Q: What chemical problem does this site pose for a binder?

A: The target is a DUF4286 domain-containing protein from Flavobacteriaceae. The site lies largely on beta strands, where greasy side chains sit among small polar ones. A binder, here a nanobody, has to cover the former without leaving the latter buried and short of hydrogen bonds. All structures and outcomes here are computed, and none has been checked by experiment.

Q: The target's sequence is: MIIYNITMNIDESIHIEWLEWIKEYVQQILATNLFAKVVLIKVLVDEDMSGITYSVQYYVNSKLDLEVFQNKYYADFQSIALKRFGDKMLIFSTELELIEEFKFIKSQ

The starting nanobody, the initial baseline, is: EVQLVESGGGLVQTGDSLRLSCAASGSIINIKNAAWFRQAPGKQRELVARVDGDGNIQYADFAKVRFTISRDTAKQTVYLQMSSLRPEDTAVYYCAVLDLIIFYWGQGTQVTVSS

Here is the predicted structure of the unmutated complex.
């Protein structure tokens, strides 16, 4: 399983509008059935970067599904987002591989 | 420890070209997510250009014709090629690199464009 991590830095002036927009976008993306889940995370570390930093993590079942997302949906997302928010939203991407999830094993 | 060092700034004339370099050292081994910002005296820091992990590039409007961001992952270096420089391009130029969710910043390099 691949985690496609999108880190975004959001200027305060667009924060409320962006938050509403990304939540609606994530619902549309989940409807494509390419993803096991999508997680929206606020980064709590306040470095020298202005604005608010978020991570949107797309859990993708296969590399093929990731390529579909990148080619058909993410490119359109970037185009729409840049037109709407301009340089007030910065977008970066990192591919991660999920190796293992752990759960506490109860004794019986 | 992560360190970013910018170089290539200086005093130039209107119409000149400059190439800025940003070398990453220390524990950073992935410079795929990088950006250039600039800050003129009395102004807010502003985006010049960014490149993401997939190679998608964004330029500020003032930069998209005259400036080019690039990277050399083998050398762990990010570049900003600036051409047709104007006095309004005078600023301290900073590189930034994103390591997953943490931004790292260089110390900045001064670019001064005279008439």
């Amino acid at each position: 399983m691949i985690i496609y991590n999108i880190t975004m830095n959001i200027d305060e002036s667009i924060h409320i509008e962006w938050l509403e927009w990304i939540k609606e976008y994530v619902q549309q993306i989940l409807a494509t059935n390419l993803f096991a889940k999508v997680v929206l995370i606020k980064v709590l570390v306040d470095e020298d970067m202005s604005g608010i930093t978020y991570s949107v993590q797309y859990y993708v079942n296969s590399k093929l599904d990731l390529e579909v997302f990148q080619n058909k949906y993410y490119a359109d997302f970037q185009s729409i987002a840049l037109k709407r928010f301009g340089d007030k939203m910065l977008i970066f991407s990192t591919e991660l591989e999920l190796i293992e999830e752990f759960k506490f094993i109860k004794s019986q | 420890e992560v360190q970013l060092v910018e170089s290539g700034g200086g005093l130039v004339q209107t119409g000149d070209s400059l190439r800025l370099s940003c070398a990453a050292s220390g524990s950073i081994i992935n410079i795929k997510n990088a950006a250039w910002f600039r800050q003129a005296p009395g102004k807010q820091r502003e985006l010049v250009a960014r490149v993401d992990g997939d190679g998608n590039i964004q330029y500020a409007d003032f930069a998209k014709v005259r400036f080019t961001i690039s990277r050399d992952t083998a050398k762990q270096t990010v570049y900003l090629q600036m051409s047709s420089l104007r006095p309004e391009d005078t600023a301290v130029y900073y590189c930034a690199v994103l390591d997953l969710i943490i931004f790292y910043w260089g110390q900045g390099t001064q670019v001064t464009v005279s008439s």

How do they meet?

A: Numbering runs sequentially along each chain, with no antibody scheme, and all substitutions are in the binder. In the model, all three CDR loops touch target Phe92. Framework Phe37 and Leu47 rest on target Leu90, while CDR3 also reaches target Asn5, Thr7 and Val43.

Q: Predicted gain, loss or no change from D52W with I101L?

A: A large predicted loss. In the baseline, CDR2's Asp52 lies against target Phe92 and CDR3's Ile101 against target Val43. The candidate has no reliable pose, so its contacts are unknown. Tryptophan may be too bulky for that spot, but the substitutions are not separated. The baseline stays.

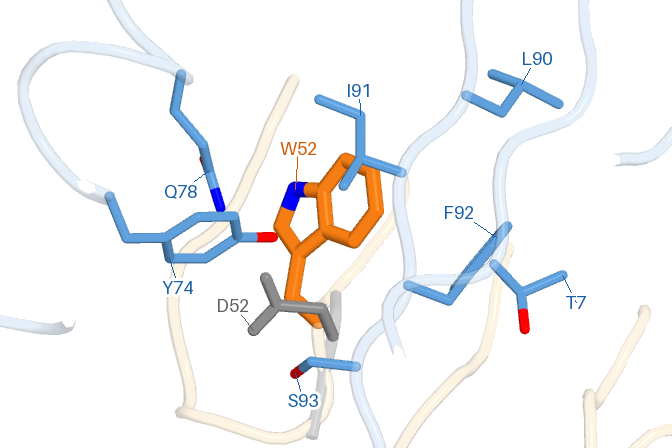
D52W overlaid on the earlier pose near target Gln78, Ile91 and Phe92, with the old side chain gray, the new one orange and target residues blue. Throughout, dashed lines are the polar contacts of just the one model drawn; the description keeps to bonds found in a majority of the models.

Q: Is I28T with G55D expected to be harmful or helpful?

A: Very harmful, apparently. Neither Ile28 in CDR1 nor Gly55 in CDR2 touches the target consistently, yet the candidate cannot be placed with confidence and is dropped. The contacts do not explain this. One possibility is altered loop shape, since glycine allows turns that other residues resist.

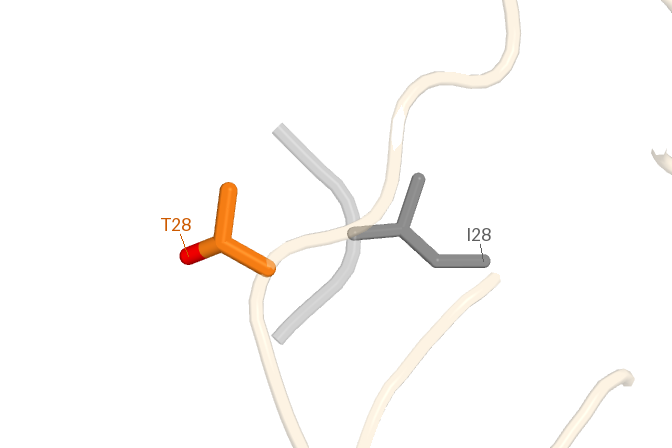
I28T, with no target residue near enough to be drawn.

Q: Tell me what L98N with I101L does to predicted affinity.

A: It raises it, and this candidate becomes the baseline. In CDR3, Asn98 lies against target Thr7 and Phe92 as the leucine did, and Leu101 keeps the contact with target Val43. Binder Arg50 gains contact with target Leu90, while backbone hydrogen bonds from binder Gly53 and Asp54 to target Ser93 disappear. A polar amide may sit better beside threonine, though the contacts show no clear cause. Since I101L is tolerated here, D52W looks the likelier culprit earlier.

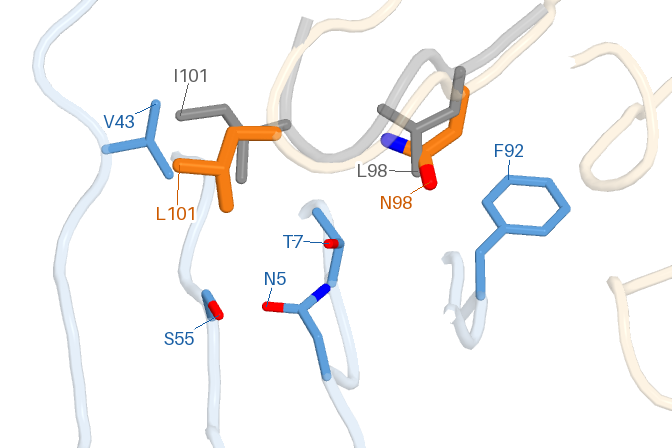
L98N and I101L beside target Thr7, Val43 and Phe92.

Q: Will the target be bound less tightly, in the model, after A35P with D54K?

A: Yes, far less tightly by prediction, so neither is kept. CDR1's Ala35 grazes target Leu90 and Phe92, and CDR2's Asp54 hydrogen-bonds to target Tyr4, Gln70 and Ser93. Lysine might seem a better neighbour for the nearby target Glu95, but no dependable pose emerges. It may forfeit the aspartate's bonds, or proline may distort the binder's backbone.

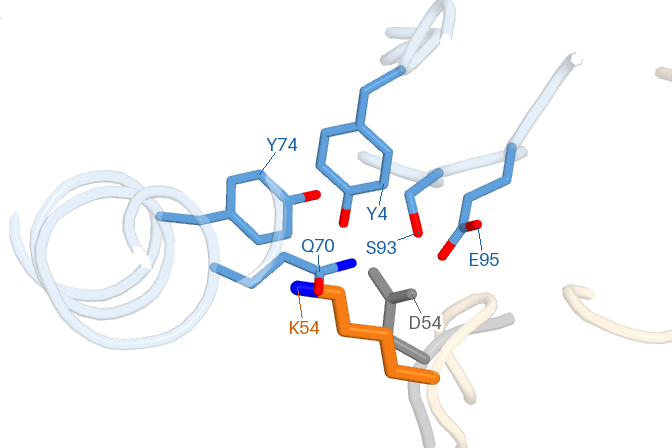
D54K overlaid on the earlier pose, with target Tyr4, Gln70, Ser93 and Glu95.

Q: Gain, loss or no change in the prediction from I31V with L100Y?

A: A predicted gain, and both enter the baseline. CDR3's Tyr100 keeps the leucine's packing on target Asn5, Thr94 and Leu96 and its backbone hydrogen bond to target Thr7, then adds a hydrogen bond to target Gln57. A ring tipped with a hydroxyl plausibly suits this mixed patch. CDR1's position 31 has no lasting contact either way, so tyrosine is the likelier contributor, though it is not tested alone. Elsewhere, binder Ala35, Phe103 and Trp105 gain packing, while binder Asn33, Asp52 and Asp54 lose hydrogen bonds.

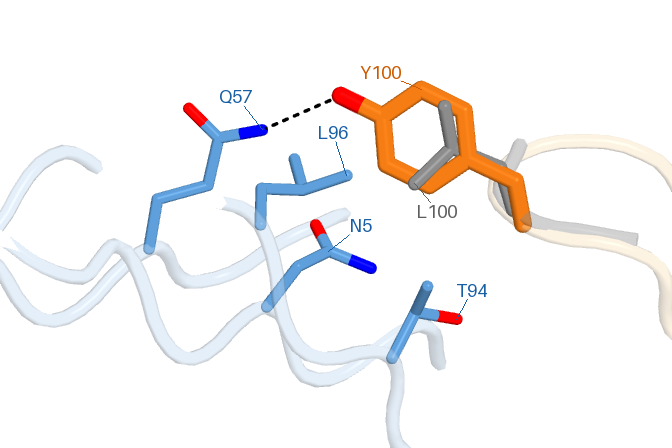
L100Y among target Asn5, Gln57, Thr94 and Leu96.

Q: Is R50K with V51I harmful or helpful to predicted binding?

A: Helpful, apparently, and the pair is carried forward. In CDR2, Arg50 rests on target Leu90, whereas Lys50 lies against target Phe92 and hydrogen-bonds to the backbone of target Ile91. Position 51 only brushes that phenylalanine before and after, and binder Gln58 loses its packing on target Leu82. The slimmer lysine may fit better along the strand, but the credit cannot be divided.

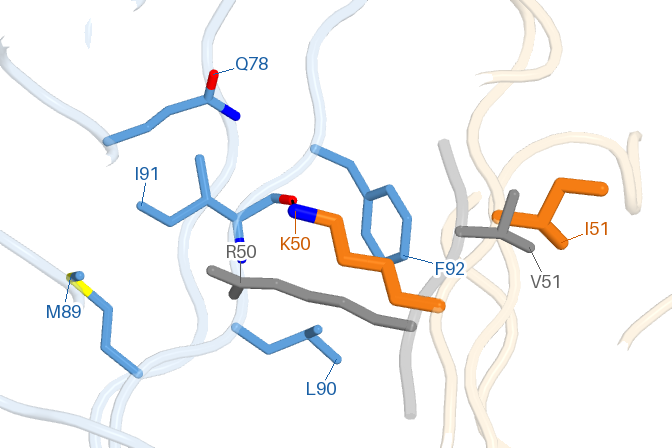
R50K and V51I next to target Leu90, Ile91 and Phe92.

Q: Tell me what K50R with N98H is expected to do to affinity.

A: It lowers predicted affinity sharply, and the baseline stands. Binder Arg50 keeps the lysine's contacts and adds target Leu90, and binder His98 touches target Thr7 as well as Phe92. Framework Arg45 even forms a salt bridge with target Asp11. However, binder Asn33 loses its hydrogen bond to the backbone of target Ser93, and binder Leu47 loses its backbone bond to target Asp87. The larger side chains may be disturbing the fit around them.

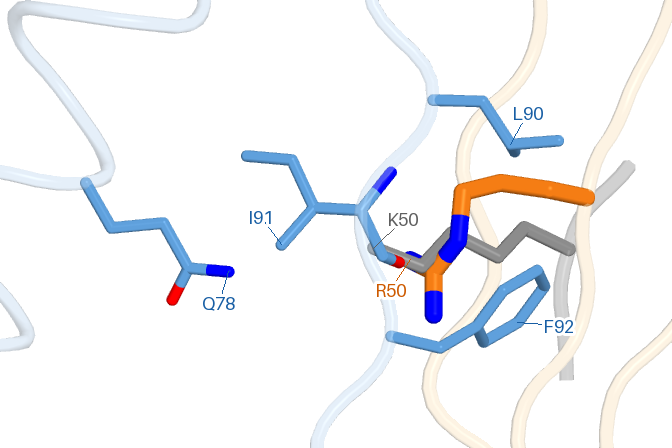
K50R with target Gln78, Leu90, Ile91 and Phe92.

Q: Is the target predicted to be bound less tightly after A96F with F103L?

A: Yes, much less tightly in the model, so the candidate is set aside. CDR3's Phe103 spreads across target Thr7, Met8, Asn9, Thr53, Leu90 and Phe92, whereas Leu103 meets only target Met49. Binder position 96 goes from skimming target Leu90 to packing on target Phe92, and some CDR2 hydrogen bonds return. These apparently cannot replace a flat ring covering the strands, and the new bulk at 96 may itself crowd the interface.

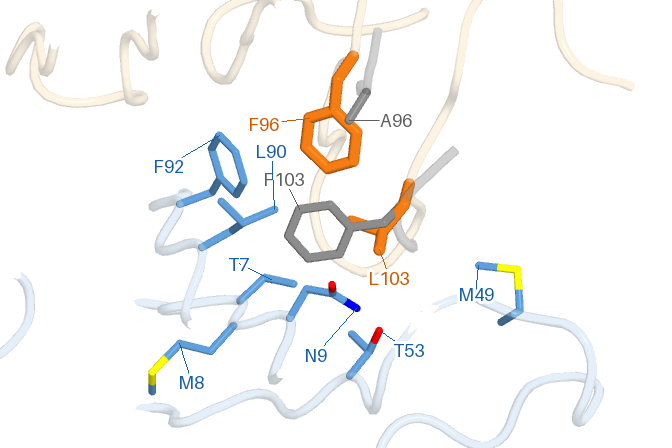
A96F and F103L near target Thr7, Met49, Leu90 and Phe92.

Q: Computed gain, loss or no change from A34P with A35F?

A: A heavy computed loss, with no trustworthy pose, and the baseline is unchanged. In CDR1, Ala34 just reaches target Phe92 and Ala35 sits against target Leu90. Proline removes a backbone hydrogen-bond donor, and phenylalanine needs room that may not exist, so either could be responsible.

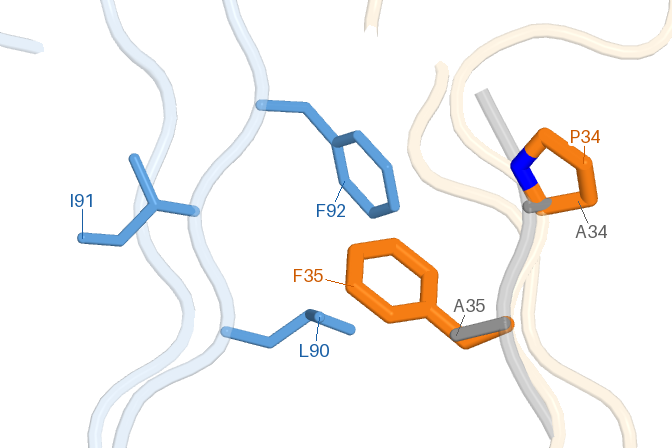
A34P and A35F overlaid on the earlier pose, beside target Leu90, Ile91 and Phe92.

Q: Does K50R with N98L look harmful or helpful?

A: Strongly harmful, by prediction, and it is not kept. Both restore starting residues. Binder Arg50 still bonds to the backbone of target Ile91, and binder Leu98 touches target Thr7 and Phe92, but the pose moves. Binder Ala35 comes off target Leu90, binder Phe103 comes off target Thr7, and binder Leu47 loses its bond to target Asp87. Despite new contacts elsewhere, this suggests that lysine and asparagine together seat the binder better.

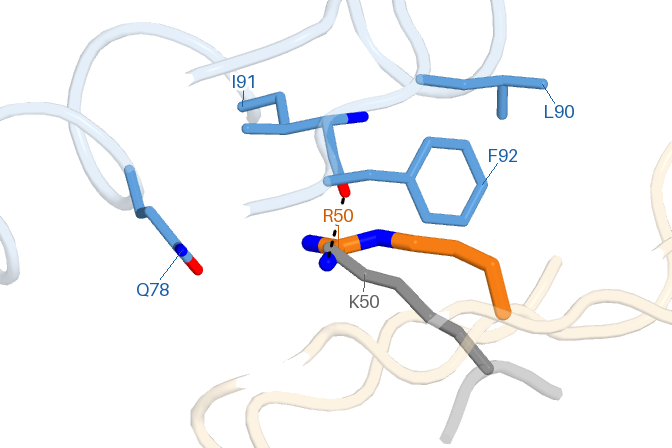
K50R alongside target Gln78, Ile91 and Phe92.

Q: Tell me what N98T with F103P does to modelled affinity.

A: It lowers it greatly, and the baseline holds. Binder Asn98 touches target Phe92, and binder Phe103 covers the strands beside it. No convincing pose is found for the replacements. Proline cannot span the same surface and may bend CDR3, which leaves threonine's own effect unclear.

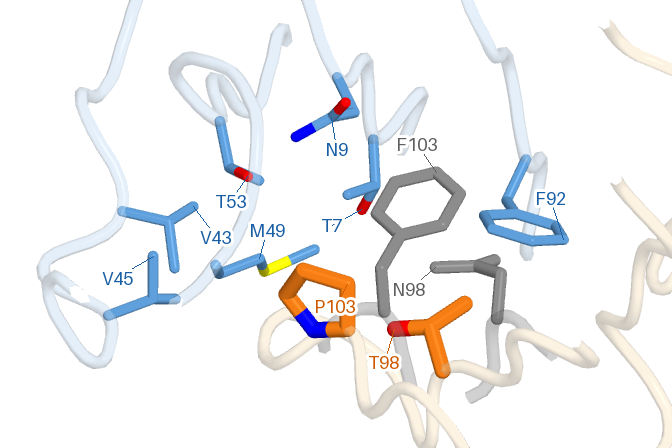
N98T and F103P near target Thr7, Asn9, Thr53 and Phe92.

Q: Will the target be held less tightly, by prediction, after I51L with L101N?

A: Yes, far less tightly in the model, so both are dropped. Binder position 51 still only grazes target Phe92. Binder Asn101 stays against target Val43 and adds hydrogen bonds to target Asn5 and Thr7, while binder Phe103 loses touch with target Met8. Those bonds may not repay the cost of stripping water from an amide beside valine, though I51L could also disturb the binder internally.

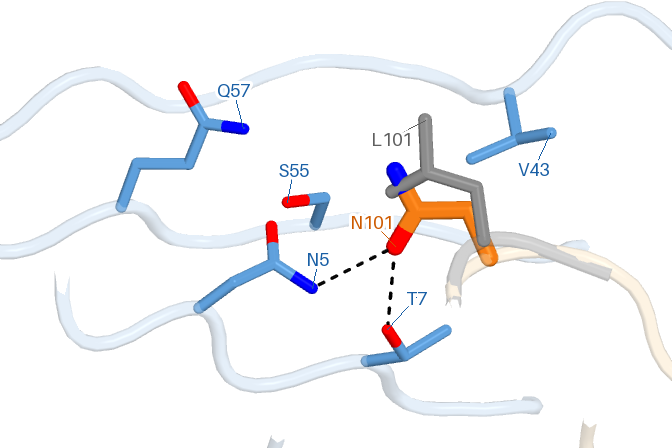
L101N with target Asn5, Thr7 and Val43.

Q: Predicted gain, loss or no change from N33I with Q58T?

A: A large predicted loss, leaving the baseline in place. CDR1's Asn33 lies on target Phe92 and hydrogen-bonds to the backbone of target Ser93, while CDR2's Gln58 hardly reaches target Leu82. The candidate's pose is uncertain. Isoleucine's side chain cannot make the asparagine's bond, so it is the more obvious suspect.

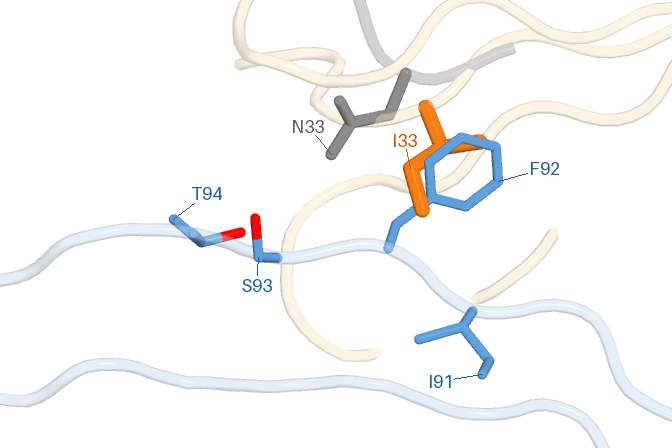
N33I overlaid on the earlier pose, near target Phe92, Ser93 and Thr94.

Q: Is N33L with F103V predicted to be harmful or helpful?

A: Very harmful, apparently, and neither is retained. Binder Leu33 packs on target Leu90 and Phe92 but lacks the bond to target Ser93. Binder Val103 keeps only target Phe92 from the ring's broad footprint. The binder shifts, and its Lys50 trades the backbone of target Ile91 for that of target Gly86 and Met89. Losing a polar anchor and the ring together probably lets it slide.

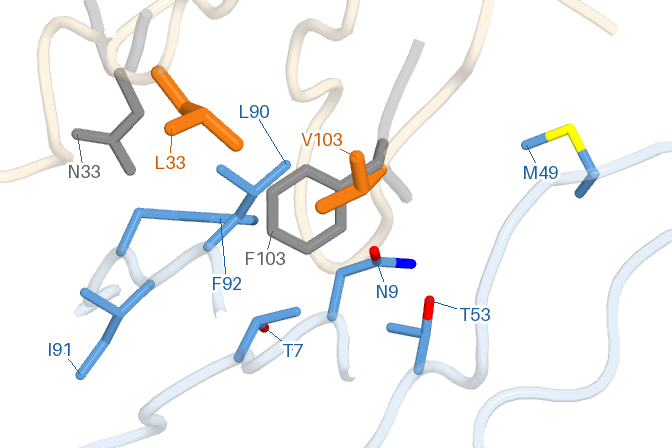
N33L and F103V around target Thr7, Leu90 and Phe92.

Q: Tell me what N33D with N98S does to expected affinity.

A: It lowers expected affinity steeply, with no credible pose, and the baseline remains. Both binder asparagines touch target Phe92. Aspartate at 33 keeps the shape but swaps a hydrogen-bond donor for a negative charge, which may not suit the backbone of target Ser93. Serine at 98 may also leave a gap.

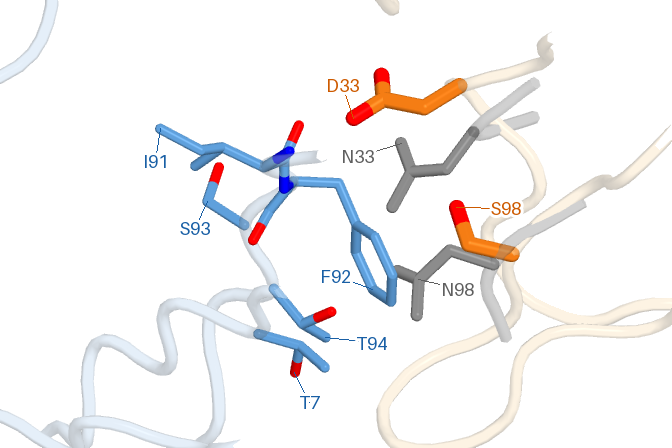
N33D and N98S beside target Thr7, Phe92 and Ser93.

Q: Does the model have the target bound less tightly after N98L with F103T?

A: Yes, it predicts much weaker binding, and the candidate is discarded. Binder Asn98 and Phe103 both meet target Phe92 in the baseline, and their replacements yield no reliable pose. Threonine probably covers too little of the strands, in line with the other smaller residues at 103, although each comes with a second substitution.

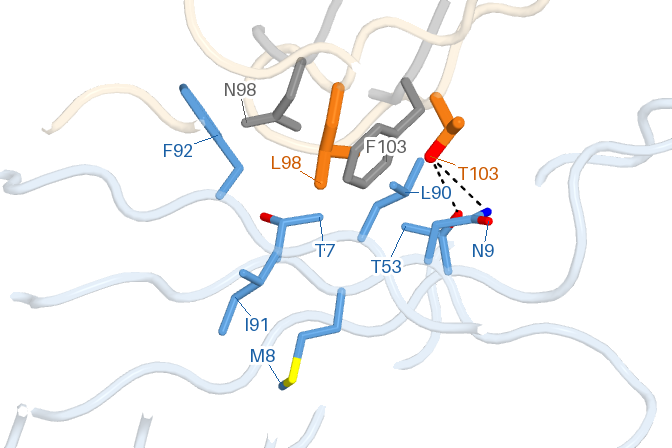
N98L and F103T near target Thr7, Met8, Leu90 and Phe92.

Q: Which design is best overall?

A: The baseline carrying I31V, R50K, V51I, L98N, L100Y and I101L. Its modelled interface is confident, and it is predicted to bind far better than the start.

Its sequence is: EVQLVESGGGLVQTGDSLRLSCAASGSIINVKNAAWFRQAPGKQRELVAKIDGDGNIQYADFAKVRFTISRDTAKQTVYLQMSSLRPEDTAVYYCAVNDYLIFYWGQGTQVTVSS

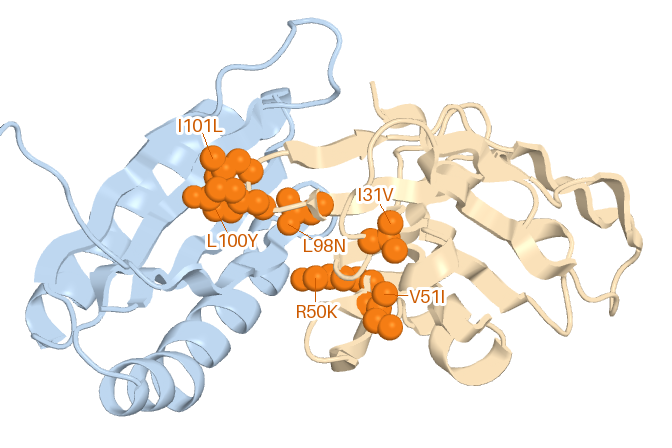
The whole final complex, with the target pale blue, the binder pale orange and side chains that differ from the start as orange spheres.

Q: What does this target want from a binder?

A: The predictions favor covering target Leu90 and Phe92 while hydrogen-bonding to the neighbouring backbone. On the binder, that means an aromatic ring at 103, Asn33 bonding to target Ser93, and Lys50 bonding to target Ile91. They also favor a compact amide at 98, tyrosine at 100 reaching target Gln57, and an aliphatic residue at 101 against target Val43, with Ala35 and Phe37 on target Leu90.

Because substitutions come in pairs, each preference is an inference. The predictions argue against shrinking 103, replacing Asn33, restoring arginine at 50, adding bulk at 35, 52 or 96, and placing proline at 34, 35 or 103. They also warn against trading the existing fit for extra hydrogen bonds or a salt bridge.